# Refining a minibinder against a bacterial protein-tyrosine-phosphatase

Our target is a bacterial protein-tyrosine-phosphatase: MTDQPINILFLCTHNSARSILAEALLNHLGQARFKGFSAGSSPRENQQPNPMALQVLAMAGIATDGLRSKSWDVFGTADAPRMDLVITVCDNAAGEVCPFWPGQPATAHWGYPDPSEVQGTPAQQLEAFRQTLHAMRRRLELLANLPLAGLDKLRLQTRARELAATTSTEEAQ

We start from this 82-residue minibinder: GVDYKKIFKEFKSMSKEEKYDFLNEKSDEMIKKLKKAKDKEEKKELFKYLMVLDQMSSNPLLLEERPEYYEELPEKYDDIFQ

In silico complex, binder last:
């Protein structure tokens, strides 16, 4: 019986914006094949999902019930569900250090700019969240629509890495 | 087929705001079509277009520095449907 969902954990530092968006998106579009989770390496005290993240999800018709910020420690316990993929969503290109979870190595790195760090008016900040949502949706739709017939979990892990890993000049050589 | 060379040339000439609008509008169009598609060949072509859009948004420096590499992207992803 291989009809259990594929569990994907999205990690960032605070679990307030990017990883929240990714969890909600995957659960919205994953068609019972995927189950999304999120966590942070160091959530702030009393960390909650960013209100603008919740707002852009709601505007897109994506459920926000049950989204909460939490430490990745909750996924390191014996009772925690096992993750098939672990994806970091921090932005190495902007100098952000991606967290290294001791519980399980990351399968892939899908870097996104942190929309909560955008300087500007509230409208400009909200637009940054909307752009991040769109960017994440493009990649998550690709993941969710991979031709899974004949694929095993190792090939899925490889494809998830490949979706992010295009395109250094070195890789093109 | 989709003329990816023309799309890349037009995209490079766009302003930053125009690039965001193009990517968002085309991605939404492709996603809606992919959800409705029944034909395997149509799904394959929509998937490939979405993969190209994803790469255009995530690696703008490569597009600027190595545009010839982007011309090969759709064929790089053909084997996903082998």
């Amino acid at each position: 019986m291989t009809d259990q969902p594929i569990n994907i954990l999205f990690l960032c530092t605070h679990n307030s914006a990017r990883s929240i968006l990714a969890e909600a998106l995957l659960n919205h579009l994953g068609q019972a094949r995927f189950k999304g989770f999120s966590a942070g390496s160091s959530p702030r005290e009393n960390q909650q999902p960013n209100p603008m993240a919740l707002q852009v999800l709601a505007m897109a018709g994506i459920a926000t019930d049950g989204l909460r910020s939490k430490s990745w420690d909750v996924f390191g316990t014996a009772d925690a569900p096992r993750m098939d993929l672990v994806i970091t969503v921090c932005d190495n290109a902007a100098g952000e250090v991606c967290p290294f979870w001791p519980g399980q190595p990351a399968t892939a790195h899908w870097g996104y700019p942190d929309p909560s760090e955008v300087q500007g008016t509230p409208a400009q900040q909200l637009e940054a969240f909307r752009q991040t949502l769109h960017a994440m949706r493009r990649r998550l739709e690709l993941l969710a629509n991979l031709p899974l017939a004949g694929l095993d979990k190792l090939r899925l892990q490889t494809r998830a890495r490949e979706l992010a890993a295009t395109t250094s000049t070195e890789e093109a050589q | 087929g989709v003329d990816y060379k023309k799309i890349f040339k037009e995209f490079k000439s766009m302003s930053k705001e125009e690039k965001y609008d193009f990517l968002n509008e085309k991605s939404d169009e492709m996603i809606k079509k992919l959800k409705k598609a029944k034909d395997k060949e149509e799904k394959k072509e929509l998937f490939k277009y979405l993969m190209v859009l994803d790469q255009m948004s995530s690696n703008p420096l490569l597009l600027e520095e190595r545009p010839e590499y982007y011309e090969e992207l759709p064929e790089k992803y053909d084997d996903i449907f082998q």

The site is a helical stretch of the target from Arg130 to Asn145, together with the following loop and residues around Leu163 and Thr166. It mixes charged side chains (Arg137, Arg138, Arg139, Glu141) with hydrophobic ones (Leu142, Leu146, Pro147). The binder meets it mainly through its second and third helices.

Every structure and binding effect here is computed, and none is measured. Each round makes substitutions in the working design, meaning the best one so far.

## Round 1

Changing leucine 34 to glutamine and phenylalanine 81 to isoleucine is predicted to reduce affinity sharply. In the starting design, Leu34 on helix 2 rests against target Asn145, and Phe81, near the binder's end, against target Pro147. Aromatic rings stack well on proline, but the variant has no reliable pose, and we cannot separate the two effects.

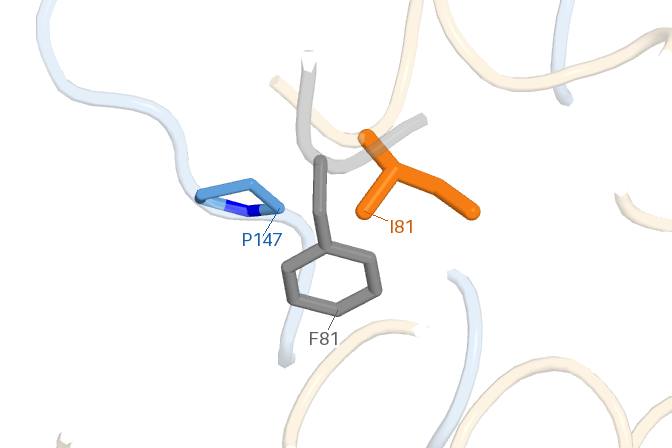
Phenylalanine 81 to isoleucine beside target Pro147, with the old side chain gray, the new one orange and target residues blue. Throughout, dashed lines are the polar contacts of just the one model drawn; the discussion ignores those that don't recur across predictions.

## Round 2

If we change tyrosine 20 to phenylalanine and isoleucine 80 to glutamine, affinity is expected to fall a long way. Tyr20 on helix 2 lies against target Gln131, while the loop residue Ile80 touches target Pro147 and Arg159. One substitution removes a hydroxyl and the other makes a hydrophobic contact polar. Either could explain why the binder finds no convincing position.

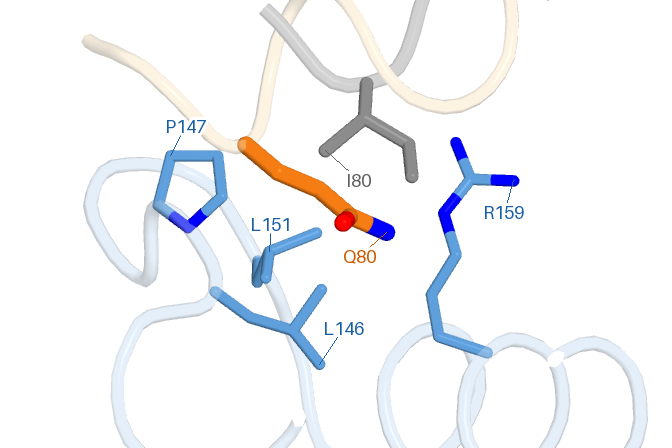
Isoleucine 80 to glutamine, overlaid on the earlier pose, near target Leu146, Pro147 and Arg159.

## Round 3

Taken alone, the aspartate 54 to alanine variant is predicted to bind far less tightly than the working design. Asp54 on helix 3 forms a salt bridge with target Arg139 and touches target Leu142. Alanine has no charge to offer, and the pose becomes uncertain, suggesting that this bridge anchors the interface.

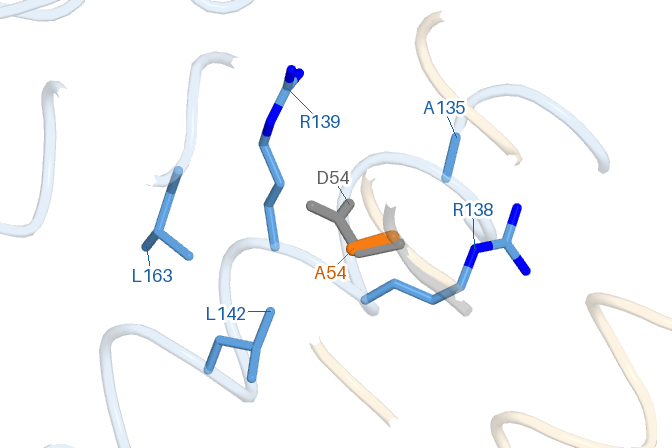
Aspartate 54 to alanine among target Arg138, Arg139 and Leu142.

## Round 4

In terms of predicted binding, aspartate 54 to arginine is a large step backward. A positive charge now replaces the partner of target Arg139, and no dependable complex emerges. Repulsion may contribute, although alanine suggests that losing the acid is enough.

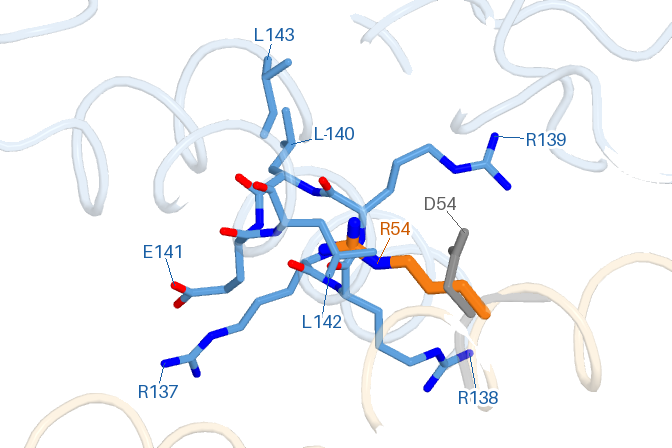
Aspartate 54 to arginine, overlaid on the earlier pose, near target Arg138, Arg139 and Leu142.

## Round 5

Together, leucine 23 to valine, asparagine 24 to serine and tyrosine 69 to phenylalanine are predicted to weaken binding greatly. On helix 2, Leu23 only grazes target Arg138, whereas Asn24 hydrogen-bonds to target Gln131 and Arg138 and leans on His134. Tyr69 on helix 5 makes no lasting contact. Asn24 has the most to lose, but this round gives no trustworthy pose and isolates nothing.

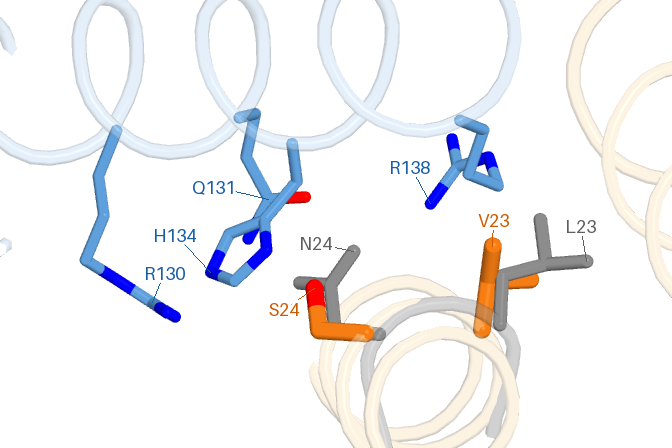
Asparagine 24 to serine and leucine 23 to valine, overlaid on the earlier pose, near target Gln131, His134 and Arg138.

## Round 6

With leucine 23 to alanine, leucine 34 to glutamate and leucine 73 to asparagine, computed affinity drops steeply. Of these leucines, only Leu34 sits firmly on the target, at Asn145; Leu73 on helix 5 has no consistent contact. The variant cannot be placed with confidence, and removing so much hydrophobic bulk might also unsettle the binder's fold. We still hold the starting design.

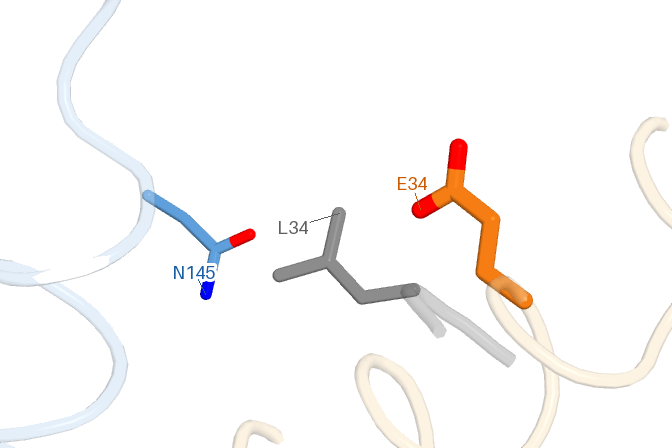
Leucine 34 to glutamate, overlaid on the earlier pose, beside target Asn145.

## Round 7

On its own, the leucine 23 to valine variant is predicted to bind more tightly than the working design. Valine packs against target Arg138, which leucine only brushed. Elsewhere, binder Ser58 and Asn59 engage target Thr167 and binder Leu62 reaches target Ala172, while Asp54 loses packing on Arg139 but keeps its salt bridge. The shorter, branched side chain perhaps lets the helices settle differently. We carry Val23 forward.

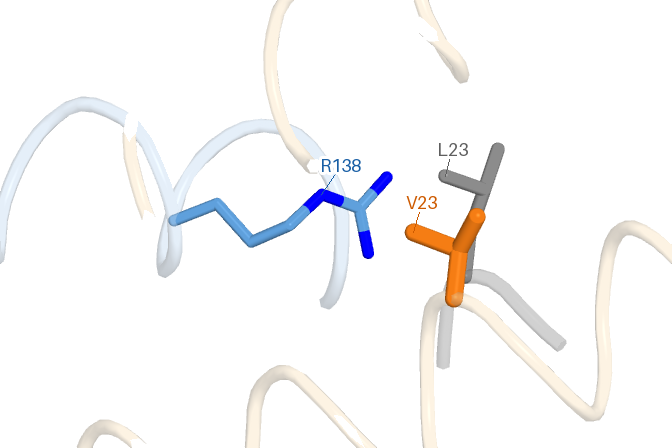
Leucine 23 to valine beside target Arg138.

## Round 8

For binding, asparagine 24 to serine is predicted to be a major setback. Serine is polar, but probably too short to link target Gln131 and Arg138 as the asparagine amide does, and the pose is no longer well defined. This substitution could account for round 5 by itself.

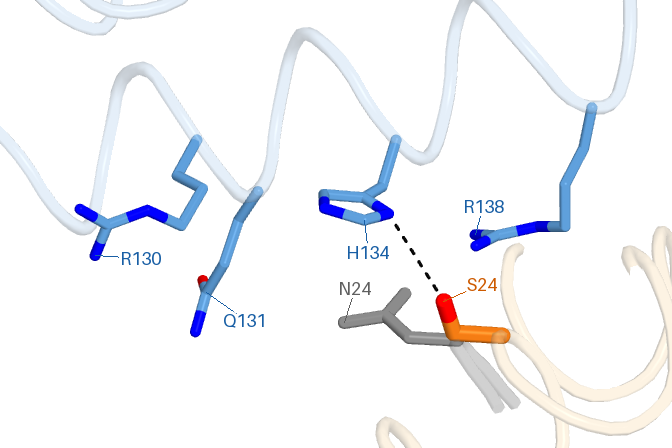
Asparagine 24 to serine near target Gln131, His134 and Arg138.

## Round 9

Serine 57 to tryptophan, compared with the working design, is predicted to reduce affinity. Ser57 on helix 3 hydrogen-bonds to target Arg138. Tryptophan trades that bond for packing on target Ala135 and Arg138, while binder Ile31, Leu50 and Asp54 lose packing on target Arg137, Arg138 and Leu142, respectively. The large ring may be propping the surfaces apart.

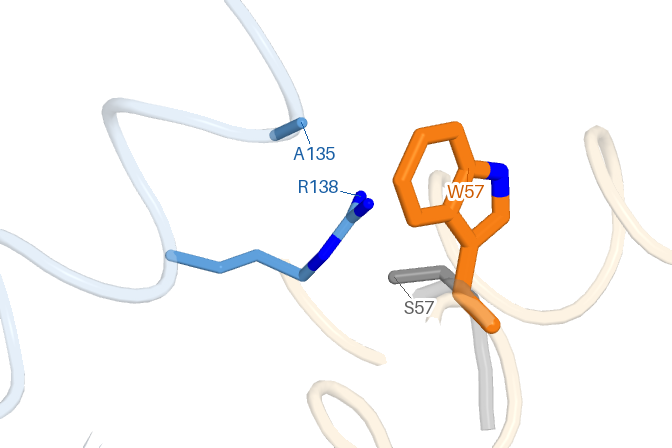
Serine 57 to tryptophan beside target Ala135 and Arg138.

## Round 10

If we change aspartate 54 to tryptophan, affinity is expected to decrease dramatically. The ring might cover target Leu142, but it cannot form a salt bridge with Arg139, and no credible pose results. Small, positive and aromatic replacements all fare badly, pointing to the carboxylate as what matters.

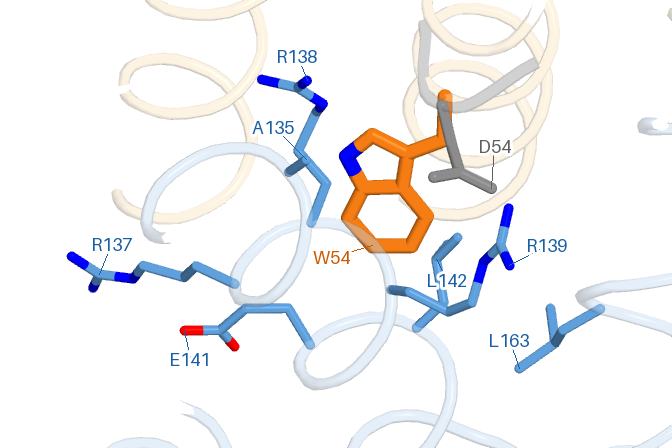
Aspartate 54 to tryptophan, overlaid on the earlier pose, near target Arg138, Arg139 and Leu142.

## Round 11

The variant with asparagine 24 to alanine and leucine 73 to methionine is predicted to bind much less tightly. Ala24 still touches target His134, but the hydrogen bonds to Gln131 and Arg138 disappear, and binder Ile31, Phe47 and Asp54 each lose packing. Met73 gives up only a glancing contact with target Thr166. Given round 8, position 24 is the likelier cause.

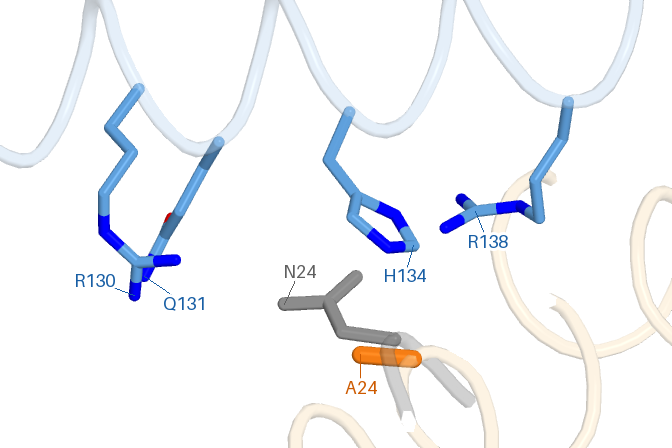
Asparagine 24 to alanine near target Gln131, His134 and Arg138.

## Round 12

In terms of modelled binding, combining tyrosine 20 to leucine, isoleucine 31 to arginine and serine 57 to glutamine is a heavy loss. Ile31 on helix 2 lies against target Arg137 and Glu141, so an arginine there would face both like and opposite charges. The ring against target Gln131 and the hydroxyl bonded to Arg138 also go. Without a reliable pose, we cannot apportion the damage.

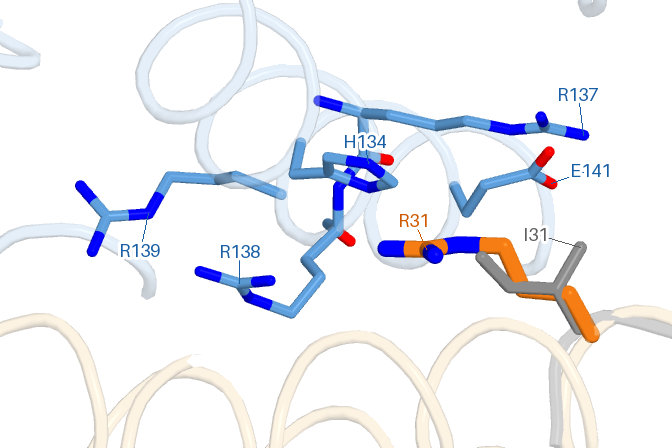
Isoleucine 31 to arginine, overlaid on the earlier pose, near target Arg137, Arg138 and Glu141.

## Round 13

Arginine 66 to tyrosine is predicted to reduce affinity substantially. From a binder loop, Arg66 hydrogen-bonds to the backbone of target Ala172; tyrosine makes no lasting contact. Binder Gln55 trades a hydrogen bond to target Thr166 for one to the Ala165 backbone, and binder Ile31 and Ser58 lose packing. Arginine's reach may help hold the target's tail, though these contacts hardly explain so large an effect.

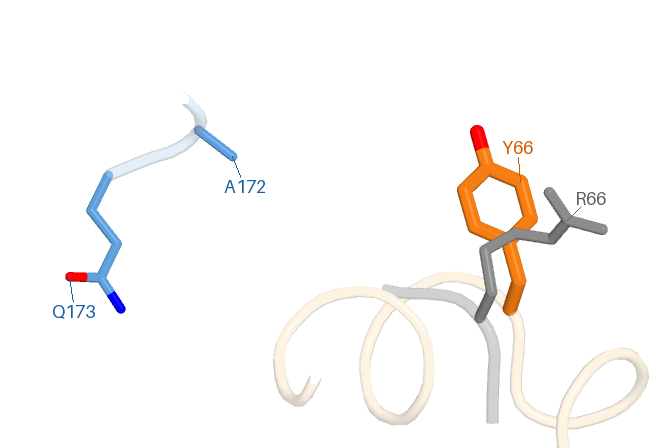
Arginine 66 to tyrosine near target Ala172 and Gln173.

## Round 14

With lysine 35 to asparagine and alanine 37 to serine, affinity is expected to increase. Lys35 on helix 2 forms a salt bridge with target Glu141, but also sits near the positive Arg137. Neutral asparagine avoids that repulsion and hydrogen-bonds to target Glu141 and Asn145. Contacts around target Thr166 also rearrange. Loop position 37 stays off the target, so Asn35 is the more plausible source, though it is not tested alone. Both join the working design.

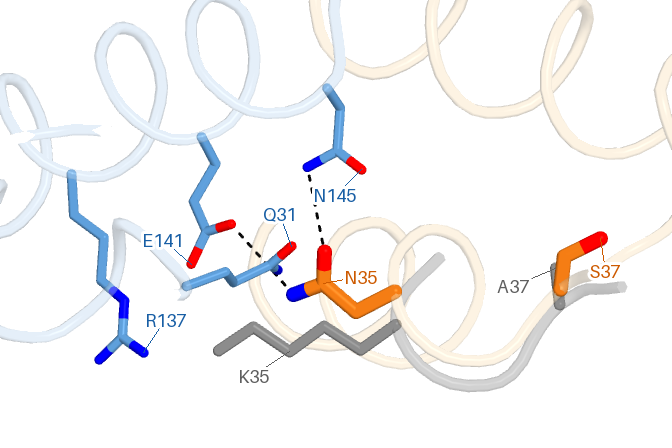
Lysine 35 to asparagine and alanine 37 to serine, with target Arg137, Glu141 and Asn145.

## Round 15

The variant combining asparagine 24 to tyrosine, glutamine 55 to methionine and tyrosine 77 to phenylalanine is predicted to bind far more weakly. Tyr24 retains only the contact with target His134. Gln55 on helix 3 hydrogen-bonds to the target backbone at Leu163, Ala164 and Thr166, whereas methionine merely rests on Thr166. On helix 5, position 77 shifts from target Glu162 to Thr166, and binder Ser58 loses its bond to target Arg139. The new contacts apparently cannot repay the lost hydrogen bonds.

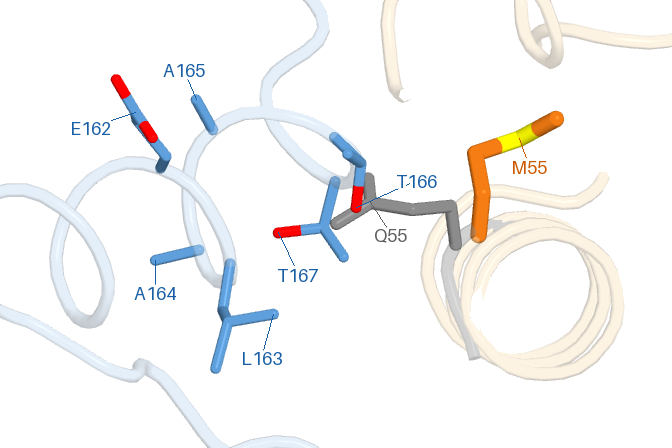
Glutamine 55 to methionine beside target Glu162 through Thr167.

## Round 16

In terms of predicted binding, serine 13 to alanine with valine 23 to leucine is a step backward. Position 13 on helix 1 stays clear of the target, and Leu23 again only skims target Arg138. Binder Met51 gains contact with target Leu163, but Gln55 and Asn59 lose hydrogen bonds to the target backbone. This fits round 7, although Ala13 may contribute. We keep Ser13 and Val23.

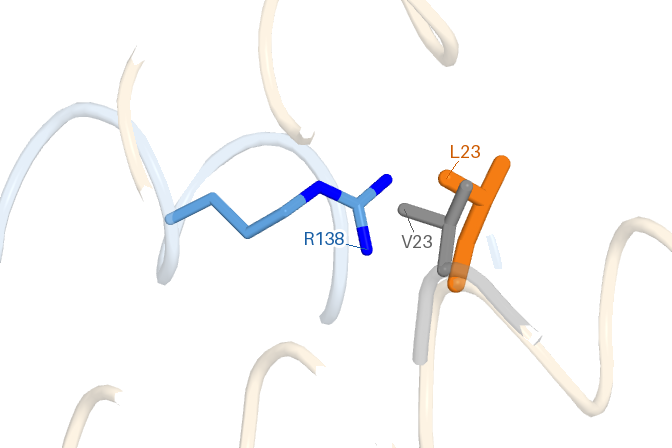
Valine 23 to leucine beside target Arg138.

## Round 17

Together, valine 23 to leucine, methionine 51 to phenylalanine and glutamate 75 to lysine are predicted to enhance affinity. On helix 3, Met51 touches target Leu142, while the broader phenylalanine spans Leu142 and Leu163. Leu23 again makes little contact with target Arg138, and position 75 on helix 5 has no regular partner. Binder Asp28 gains a salt bridge to target Arg137, as Asp79 loses one to target Arg159. Phe51 is the most plausible source of the gain, but it is not isolated. All three are kept.

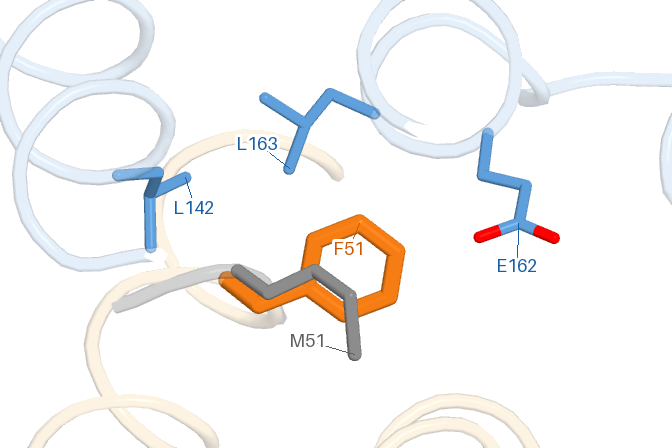
Methionine 51 to phenylalanine near target Leu142, Glu162 and Leu163.

## What this target wants

The best design overall comes from round 17: GVDYKKIFKEFKSMSKEEKYDFLNEKSDEMIKKLNKSKDKEEKKELFKYLFVLDQMSSNPLLLEERPEYYEELPKKYDDIFQ

It differs from the start by Asn35, Ser37, Phe51 and Lys75. Its modelled interface is confident, and it is predicted to bind far better.

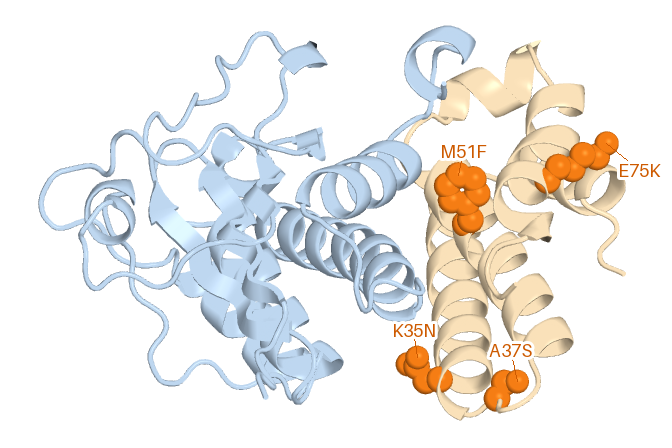
The final complex, with the target pale blue, the binder pale orange and side chains that differ from the start as orange spheres.

The predictions most clearly favor an aspartate at binder position 54, paired with target Arg139, and an asparagine at 24, linking target Gln131 and Arg138. Every variant replacing either is predicted to bind far more weakly. They also favor a small hydroxyl side chain at 57 and, on less direct evidence, neutral amides at 35 and 55.

Around these polar contacts, the models favor hydrophobic packing: binder Phe47, Leu50 and Phe51 on target Leu142, with Tyr20, Ile31, Leu34, Ile80 and Phe81 along the flanks. These positions are either untested or changed only in combination. Position 23 takes valine or leucine depending on context, and Arg66 is worth keeping.

The predictions argue against trading hydrogen bonds or the central salt bridge for bulk and, more tentatively, against making the hydrophobic contacts polar or placing positive charge beside target Arg137.